Researcher: Which surface of the target, a bacterial 2-iminobutanoate/2-iminopropanoate deaminase, does this 71-residue minibinder cover?

Target: MSAAAHLAPPALRRVVTDGAPTPRGHYSQAIVVAGMVHVCGLLPVDPESGRIVGADGAAQIARVLRSLDAVLRAAGSEAGRVVSLQVFLCDSALWPVVNQACADYFGEHRPARTVVPISPLRDGALIELNAIALA

Starting binder: MKETPFGFVFVDDLEELKEFIKKAKDGEYLIRIKGKPYRTFYKKEGDKITVYDKKSNRKVVSLKEVLESEE

Predicted starting complex, target first:
């Protein structure tokens, strides 16, 4: 049958985990498709309270990376399978603390990374991060 | 074993993990046991421990339960 030559598009799988913030809009925590995990923009939100947490950049990046870790695990992935990161900073002075937190979290794994300065985020958030990983 | 300001902790085995959690200040920790591919989240609030299992489901357990765990 000619249908085999036009195989159906890969299925999209929504990732849902209690370990990362519930989306506050029309999006998913991540989508798994074609062996790849596409993680949403993660803000330093406490998944239990729904509020931005962390008095400074160190606390906020730690919260964001814990949410990333939870999404990766729920997707069947892990830190060592992260291909790329995009990190958005409201203050470029945060670069060193973000870099150190990434070094501590990823260890010997070095994902591709872009750091982008941005306008202020909501509710005191200083940092937003997304990622793409292998499933 | 070194604790960083981010709460990322590396331990060699389950016994060292239990020693860390027993003495840890209240806070949030992401702990990896050597040889395991995944990290496990722990939130300590006195004797109340929140964990996310490998399916990322939230569980609330006691400190005693963590110290008596075999996994």

Modeller: Mainly two helices and their neighbouring loops. The binder's Phe6 sits among the target's Ala58, Ile61, Ala62, Val97, Gln100, Ala101 and Asp104, while its Phe8 and Leu30 meet target Tyr105. Other binder residues reach a charged region around target Arg66 and Glu48, and the loop containing Asp18. All structures and outcomes here are computed predictions, not measurements.

Researcher: Would the binder edit Y52W leave binding unaffected?

Modeller: No, predicted binding drops, so the starting design remains the current lead. Tyr52 rests against target Asp18 and Gly19. Tryptophan keeps the Gly19 contact and hydrogen-bonds to Asp18, but target Arg73 trades its contact with binder Tyr38 for a bond to the binder's Asp53 backbone. The larger ring may shift the fit.

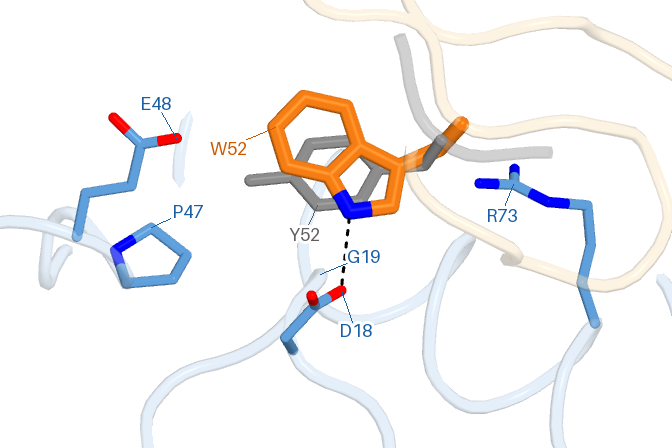
Y52W, with the old side chain gray, the new one orange, and target residues including Asp18, Gly19 and Arg73 blue. Throughout, dashed lines are the polar contacts of just the one model drawn; the text follows the consensus of the predictions, so the two can differ.

Researcher: What would you anticipate from E28A?

Modeller: A predicted decline. Glu28 forms salt bridges with target Arg63 and Arg66. Alanine still touches Arg66 but makes neither bridge, which apparently outweighs any relief from removing a negative charge near target Asp46.

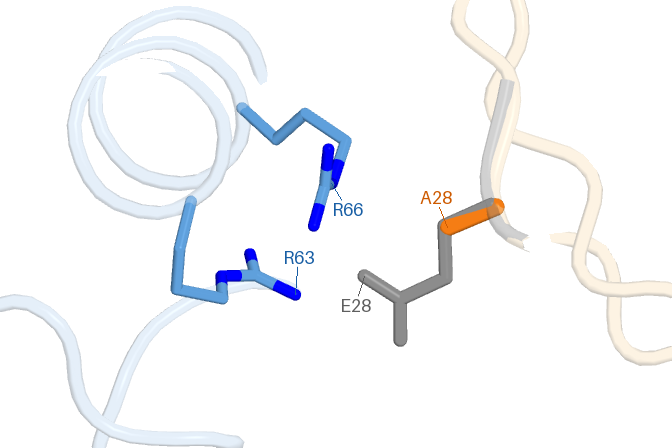
E28A beside target Arg63 and Arg66.

Researcher: Can a variant with L30F and R58D out-bind the current lead?

Modeller: No, it is predicted to fall far short. Leu30 lies against target Arg66, Asp69 and Tyr105, and Arg58 against target Glu48, but the variant cannot be placed reliably. Phenylalanine might crowd the helices, or aspartate might repel Glu48; their effects cannot be separated.

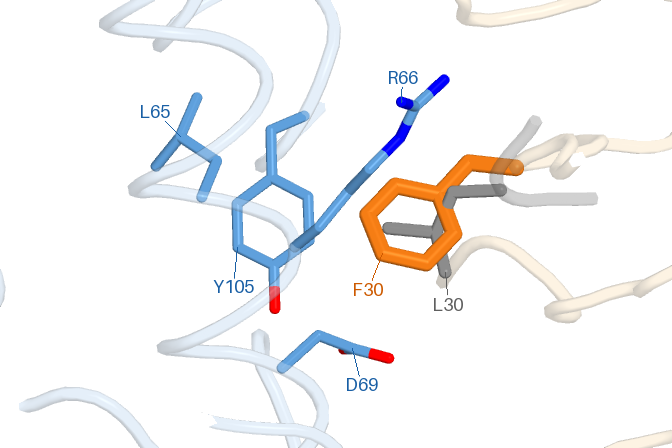
L30F among target Leu65, Arg66, Asp69 and Tyr105.

Researcher: How would you categorise the effect of R39V on affinity?

Modeller: Strongly affinity-reducing, by prediction. Arg39 leans on target Tyr105 and hydrogen-bonds to its backbone, while its own backbone bonds to target Arg73. With valine, no dependable arrangement emerges. A short, branched side chain probably lacks the reach, and it cannot donate a hydrogen bond.

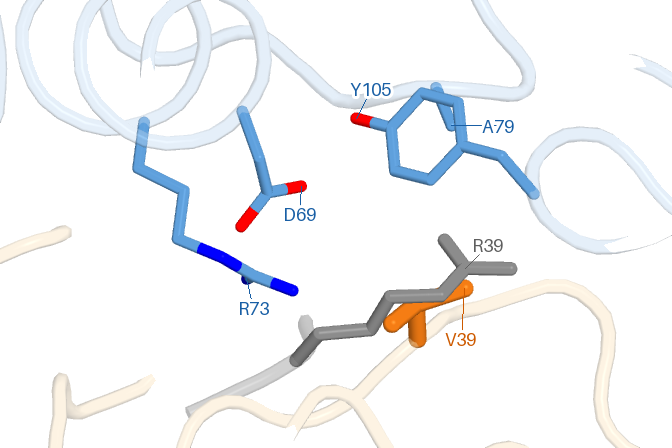
R39V with target Asp69, Arg73, Ala79 and Tyr105.

Researcher: Can you tell me whether Y52S damages the interface?

Modeller: No, it likely benefits predicted binding, and this variant becomes the current lead. Serine gives up the ring's contacts with target Asp18 and Gly19 and finds no lasting partner, while binder Ser56 gains contact with target Ala74. The neighbouring strand may settle differently, though the contacts do not fully explain the gain.

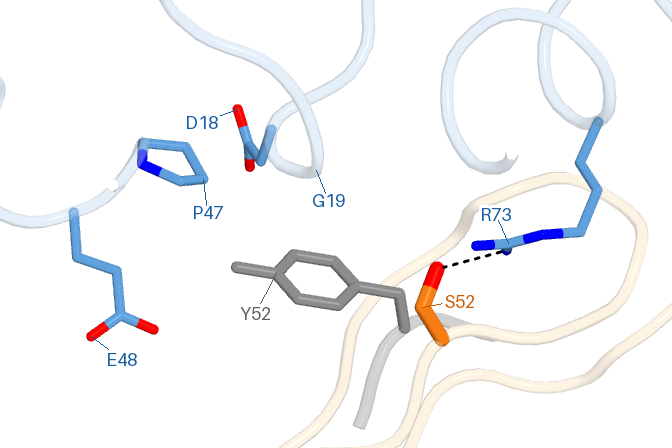
Y52S near target Asp18, Gly19 and Arg73.

Researcher: How would you rate F6Y together with K54F?

Modeller: Most likely very harmful, according to the prediction. Phe6 occupies the largely nonpolar patch between the target's helices, whereas Lys54 only grazes target Arg73. The variant's placement is too uncertain to read new contacts, and neither edit can be singled out.

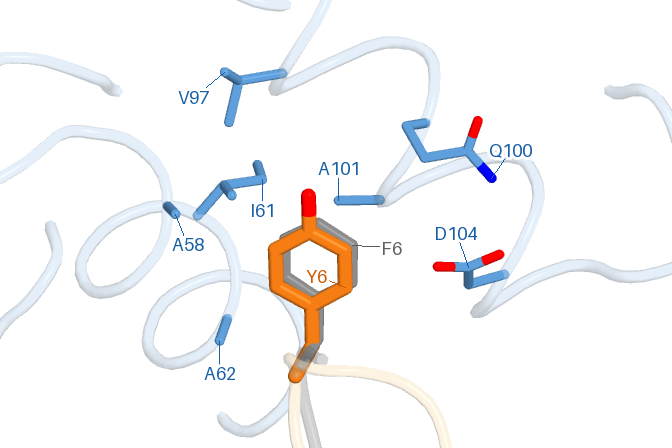
F6Y with target Ala58, Ile61, Val97 and Ala101.

Researcher: Is it true that F6Y alone leaves binding unaffected?

Modeller: No, modelled binding drops, though less than with K54F alongside. Tyrosine retains most of phenylalanine's contacts but loses target Val97. Its hydroxyl probably pays a price for leaving water to enter a nonpolar site.

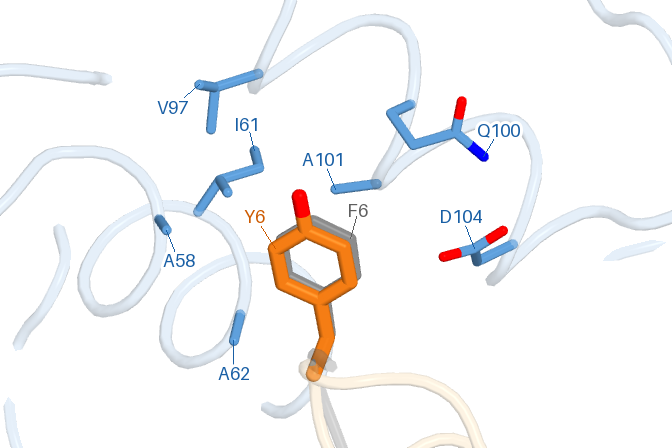
F6Y among target Ile61, Ala62, Val97 and Gln100.

Researcher: What outcome would you expect from R58K?

Modeller: A decline in computed binding. In the current lead, Arg58 touches target Asp18 and Gly19, hydrogen-bonds to the Asp18 backbone and forms a salt bridge with target Glu48. Lysine makes only a salt bridge to Asp18, and binder Ser56 loses a bond to the backbone of target Ala70. Arginine's broad, branched tip seems better able to span both loops.

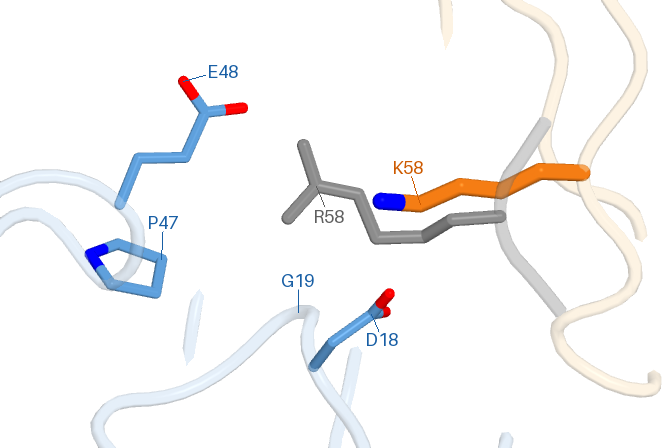
R58K beside target Asp18, Gly19, Pro47 and Glu48.

Researcher: Can the R39W variant out-bind the current lead?

Modeller: Yes, it is predicted to, and R39W is carried forward with Y52S. Tryptophan preserves arginine's contact with target Tyr105 and the hydrogen bond to that residue's backbone. It also lies against target Asp69, and its own backbone bonds to target Arg73. The indole plausibly suits this site by combining a wide surface with a hydrogen-bond donor.

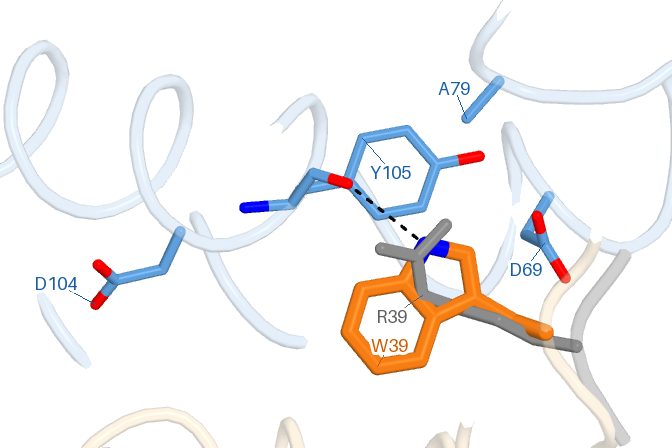
R39W with target Asp69, Ala79, Asp104 and Tyr105.

Researcher: Is D53L affinity-enhancing, affinity-reducing or neutral?

Modeller: It is predicted to reduce affinity sharply. Aspartate and leucine both merely brush target Arg73, so the contacts do not explain it. Asp53 may help maintain the binder's local shape.

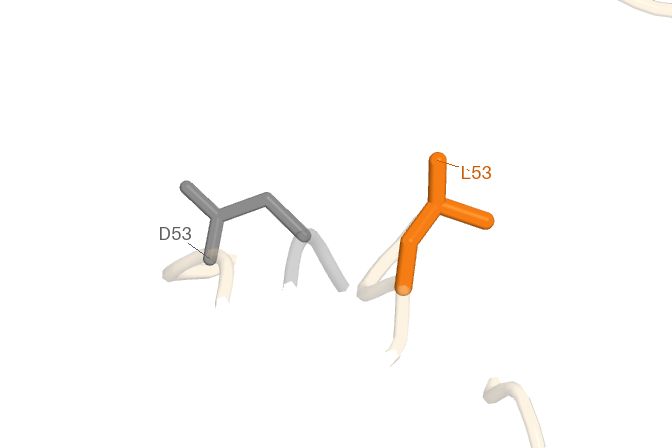
D53L, with the old binder laid onto the new pose and no target residue close enough to draw.

Researcher: Does combining F6Y and R58K damage the interface?

Modeller: Yes, predicted binding suffers greatly. Of Phe6's target partners, Tyr6 keeps only Ala58 and Ala62, adding a backbone bond to Arg66. Lys58 swaps packing against target Asp18 and Gly19 for an Asp18 salt bridge. Despite some new contacts elsewhere, binder Glu28 loses target Arg66 and approaches the like-charged Glu48, suggesting that the whole binder shifts.

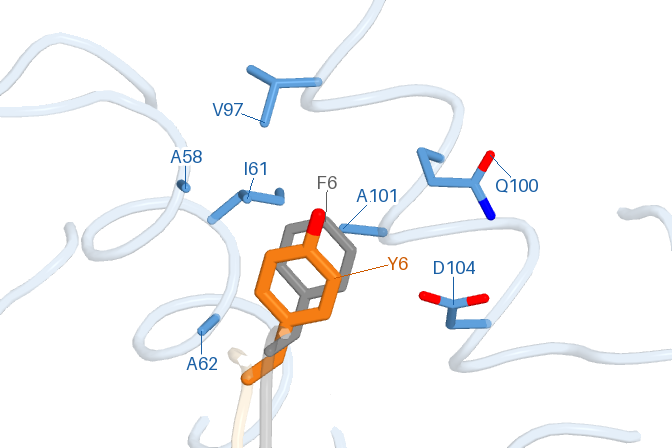
F6Y near target Ala58, Ala62, Val97 and Asp104.

Researcher: How does N57K rate?

Modeller: Most likely neutral for predicted binding, so the current lead keeps Asn57. Neither side chain holds a steady contact with the target, so the added charge presumably has little to act on.

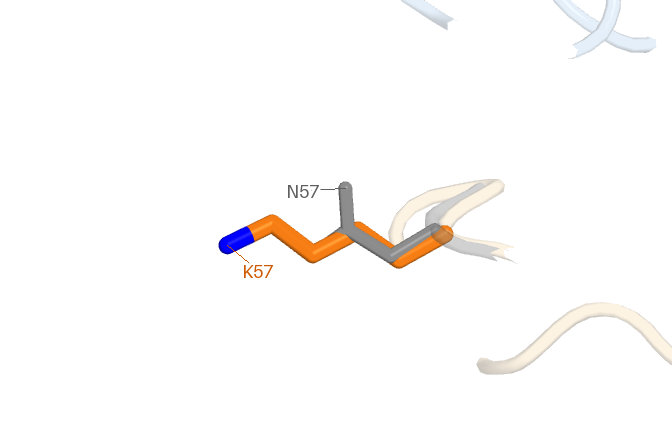
N57K, with no target residue near enough to draw.

Researcher: Would I31V with S52Y leave binding unchanged?

Modeller: No, predicted binding rises, and both edits join Trp39 in the current lead. Residue 31 has no steady target contact before or after. The restored Tyr52 meets target Asp18 and Gly19, binder Ser56 gains target Thr17 and a backbone-to-backbone bond with Asp18, and binder Arg58 reaches target Glu48. Trp39 loses its backbone bond to target Arg73. Since serine fares better than tyrosine in the starting background, the preference may depend on Trp39 or Val31, or Val31 may supply the gain itself.

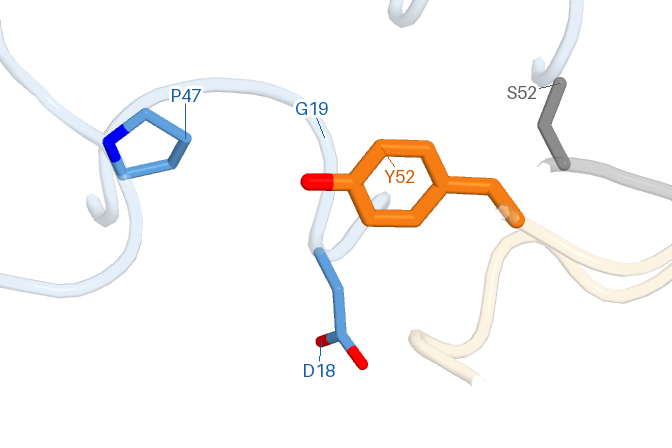
S52Y beside target Asp18, Gly19 and Pro47.

Researcher: What would you anticipate for L30Y?

Modeller: A large predicted decline. Leucine fits against target Arg66, Asp69 and Tyr105, while the tyrosine variant has no trustworthy placement. An aromatic ring may be too bulky here, which would also fit the variant containing L30F.

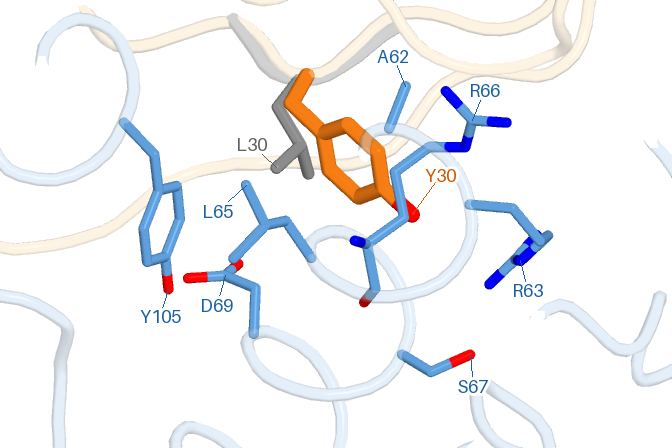
L30Y laid onto the earlier design's pose, with target residues including Leu65, Arg66, Asp69 and Tyr105.

Researcher: Can F6Y with N57D beat the current lead?

Modeller: No, its computed binding falls far short. Tyr6 loses target Ala62 and Asp104, and Asp57 loses asparagine's faint contact with target Asp18. Binder Ser56 and Arg58 also lose their backbone bonds to Asp18, although binder Lys54 gains a salt bridge with target Glu78. Repulsion between the aspartates could compound the cost of the hydroxyl.

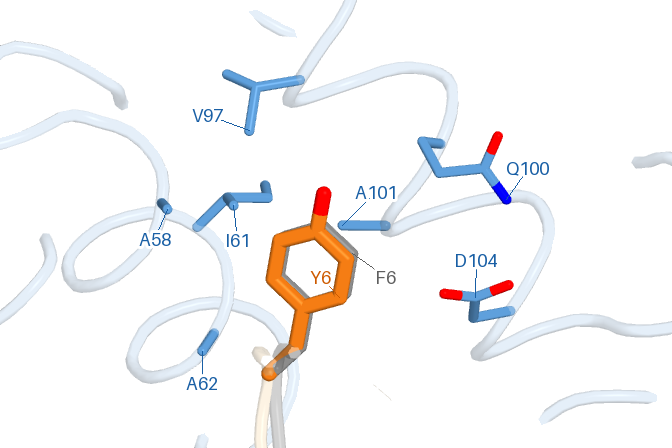
F6Y with target Ile61, Ala62, Ala101 and Asp104.

Researcher: Which category does E28Y belong in?

Modeller: Strongly affinity-reducing, as modelled. Tyrosine cannot replace glutamate's salt bridges to target Arg63 and Arg66, and the variant's position on the target is unresolved. As with alanine, lost charge is a likely cause, perhaps worsened here by bulk.

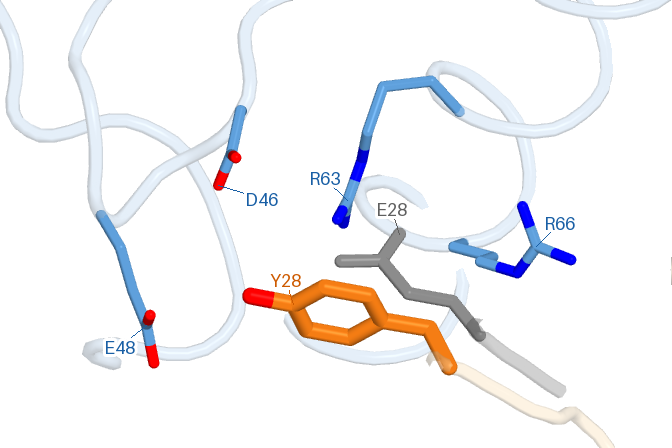
E28Y among target Asp46, Glu48, Arg63 and Arg66.

Researcher: Can you say whether R32H with K43Q damages the interface?

Modeller: Yes, binding is expected to suffer badly. His32 loses arginine's light touch on target Tyr105, and Gln43 only skims target Glu48, where lysine forms a salt bridge. Binder Tyr52 and Ser56 also let go of target Asp18 while making other contacts. The missing bridge is a plausible cause, but neither edit is isolated.

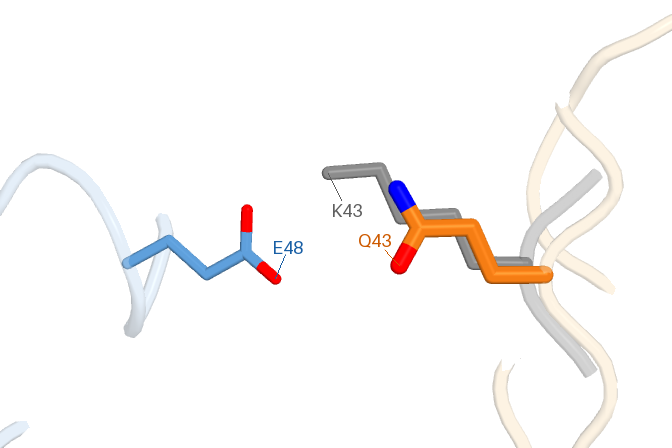
K43Q beside target Glu48.

Researcher: How would you rate Y38N with K43H?

Modeller: Very harmful to predicted binding, most likely. Asn38 contacts target Glu78 more fully than tyrosine does, but His43 gives up the salt bridge to target Glu48, and binder Ser56 exchanges its backbone bond with target Asp18 for one with Thr17. Both variants lacking Lys43 point to a need for its charge, without proving it.

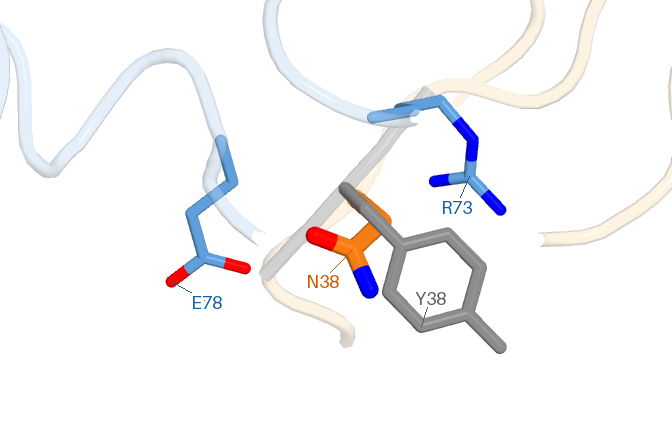
Y38N near target Arg73 and Glu78.

Researcher: Is binding unaffected by W39F with N57D?

Modeller: No, it is predicted to drop. Phe39 still lies against target Asp69 and Tyr105 but cannot donate the bond to the Tyr105 backbone. Asp57 loses the slight contact with target Asp18, and binder Ser56 and Arg58 again lose their backbone bonds there, as in the other N57D variant. Either edit could contribute.

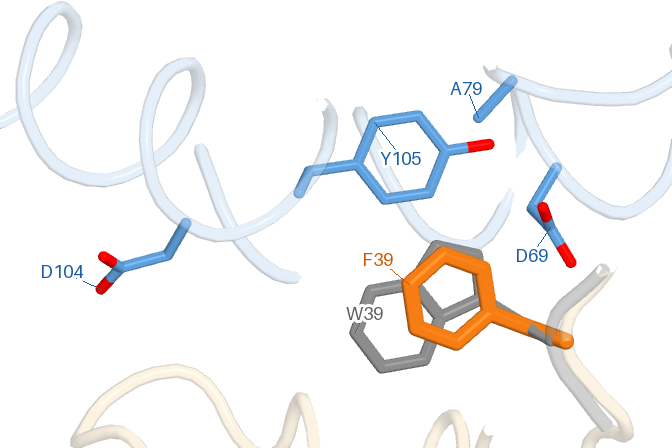
W39F with target Asp69, Ala79, Asp104 and Tyr105.

Researcher: Which design comes out best overall?

Modeller: The one carrying I31V and R39W, with position 52 back to tyrosine. It is predicted to bind far better than the start, and its interface is modelled with confidence.

Final binder: MKETPFGFVFVDDLEELKEFIKKAKDGEYLVRIKGKPYWTFYKKEGDKITVYDKKSNRKVVSLKEVLESEE

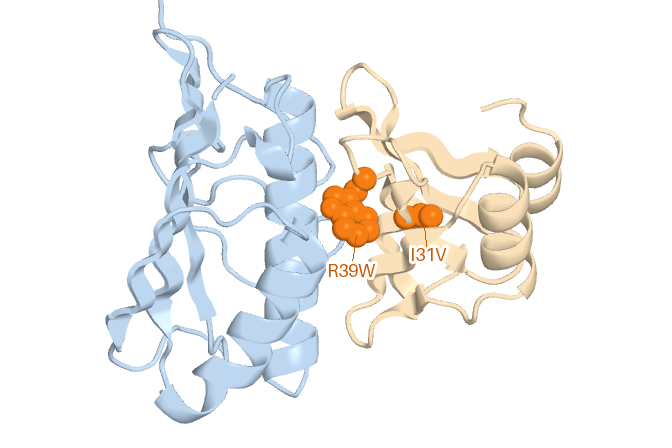
The whole final complex, with the target pale blue, the binder pale orange, and the side chains changed by I31V and R39W as orange spheres.

Researcher: What does this target want from a binder?

Modeller: The predictions favor a nonpolar centre: Phe6 between the target's helices, supported by Phe8, with leucine rather than an aromatic ring at 30. Every variant adding a hydroxyl at position 6 fares worse. Position 39 does best with a large side chain that both covers target Tyr105 and donates a bond to its backbone, with tryptophan ahead of arginine and valine far behind.

Around that centre, they favor complementary charges: binder Glu28 for target Arg63 and Arg66, probably Lys43 for target Glu48, and arginine over lysine at 58 to link target Asp18 and Glu48. Position 52 takes serine or tyrosine depending on its background, while tryptophan does worse. They also argue for keeping Asp53 despite its scant contact, and tentatively against an acidic residue at 57, next to the target's Asp18.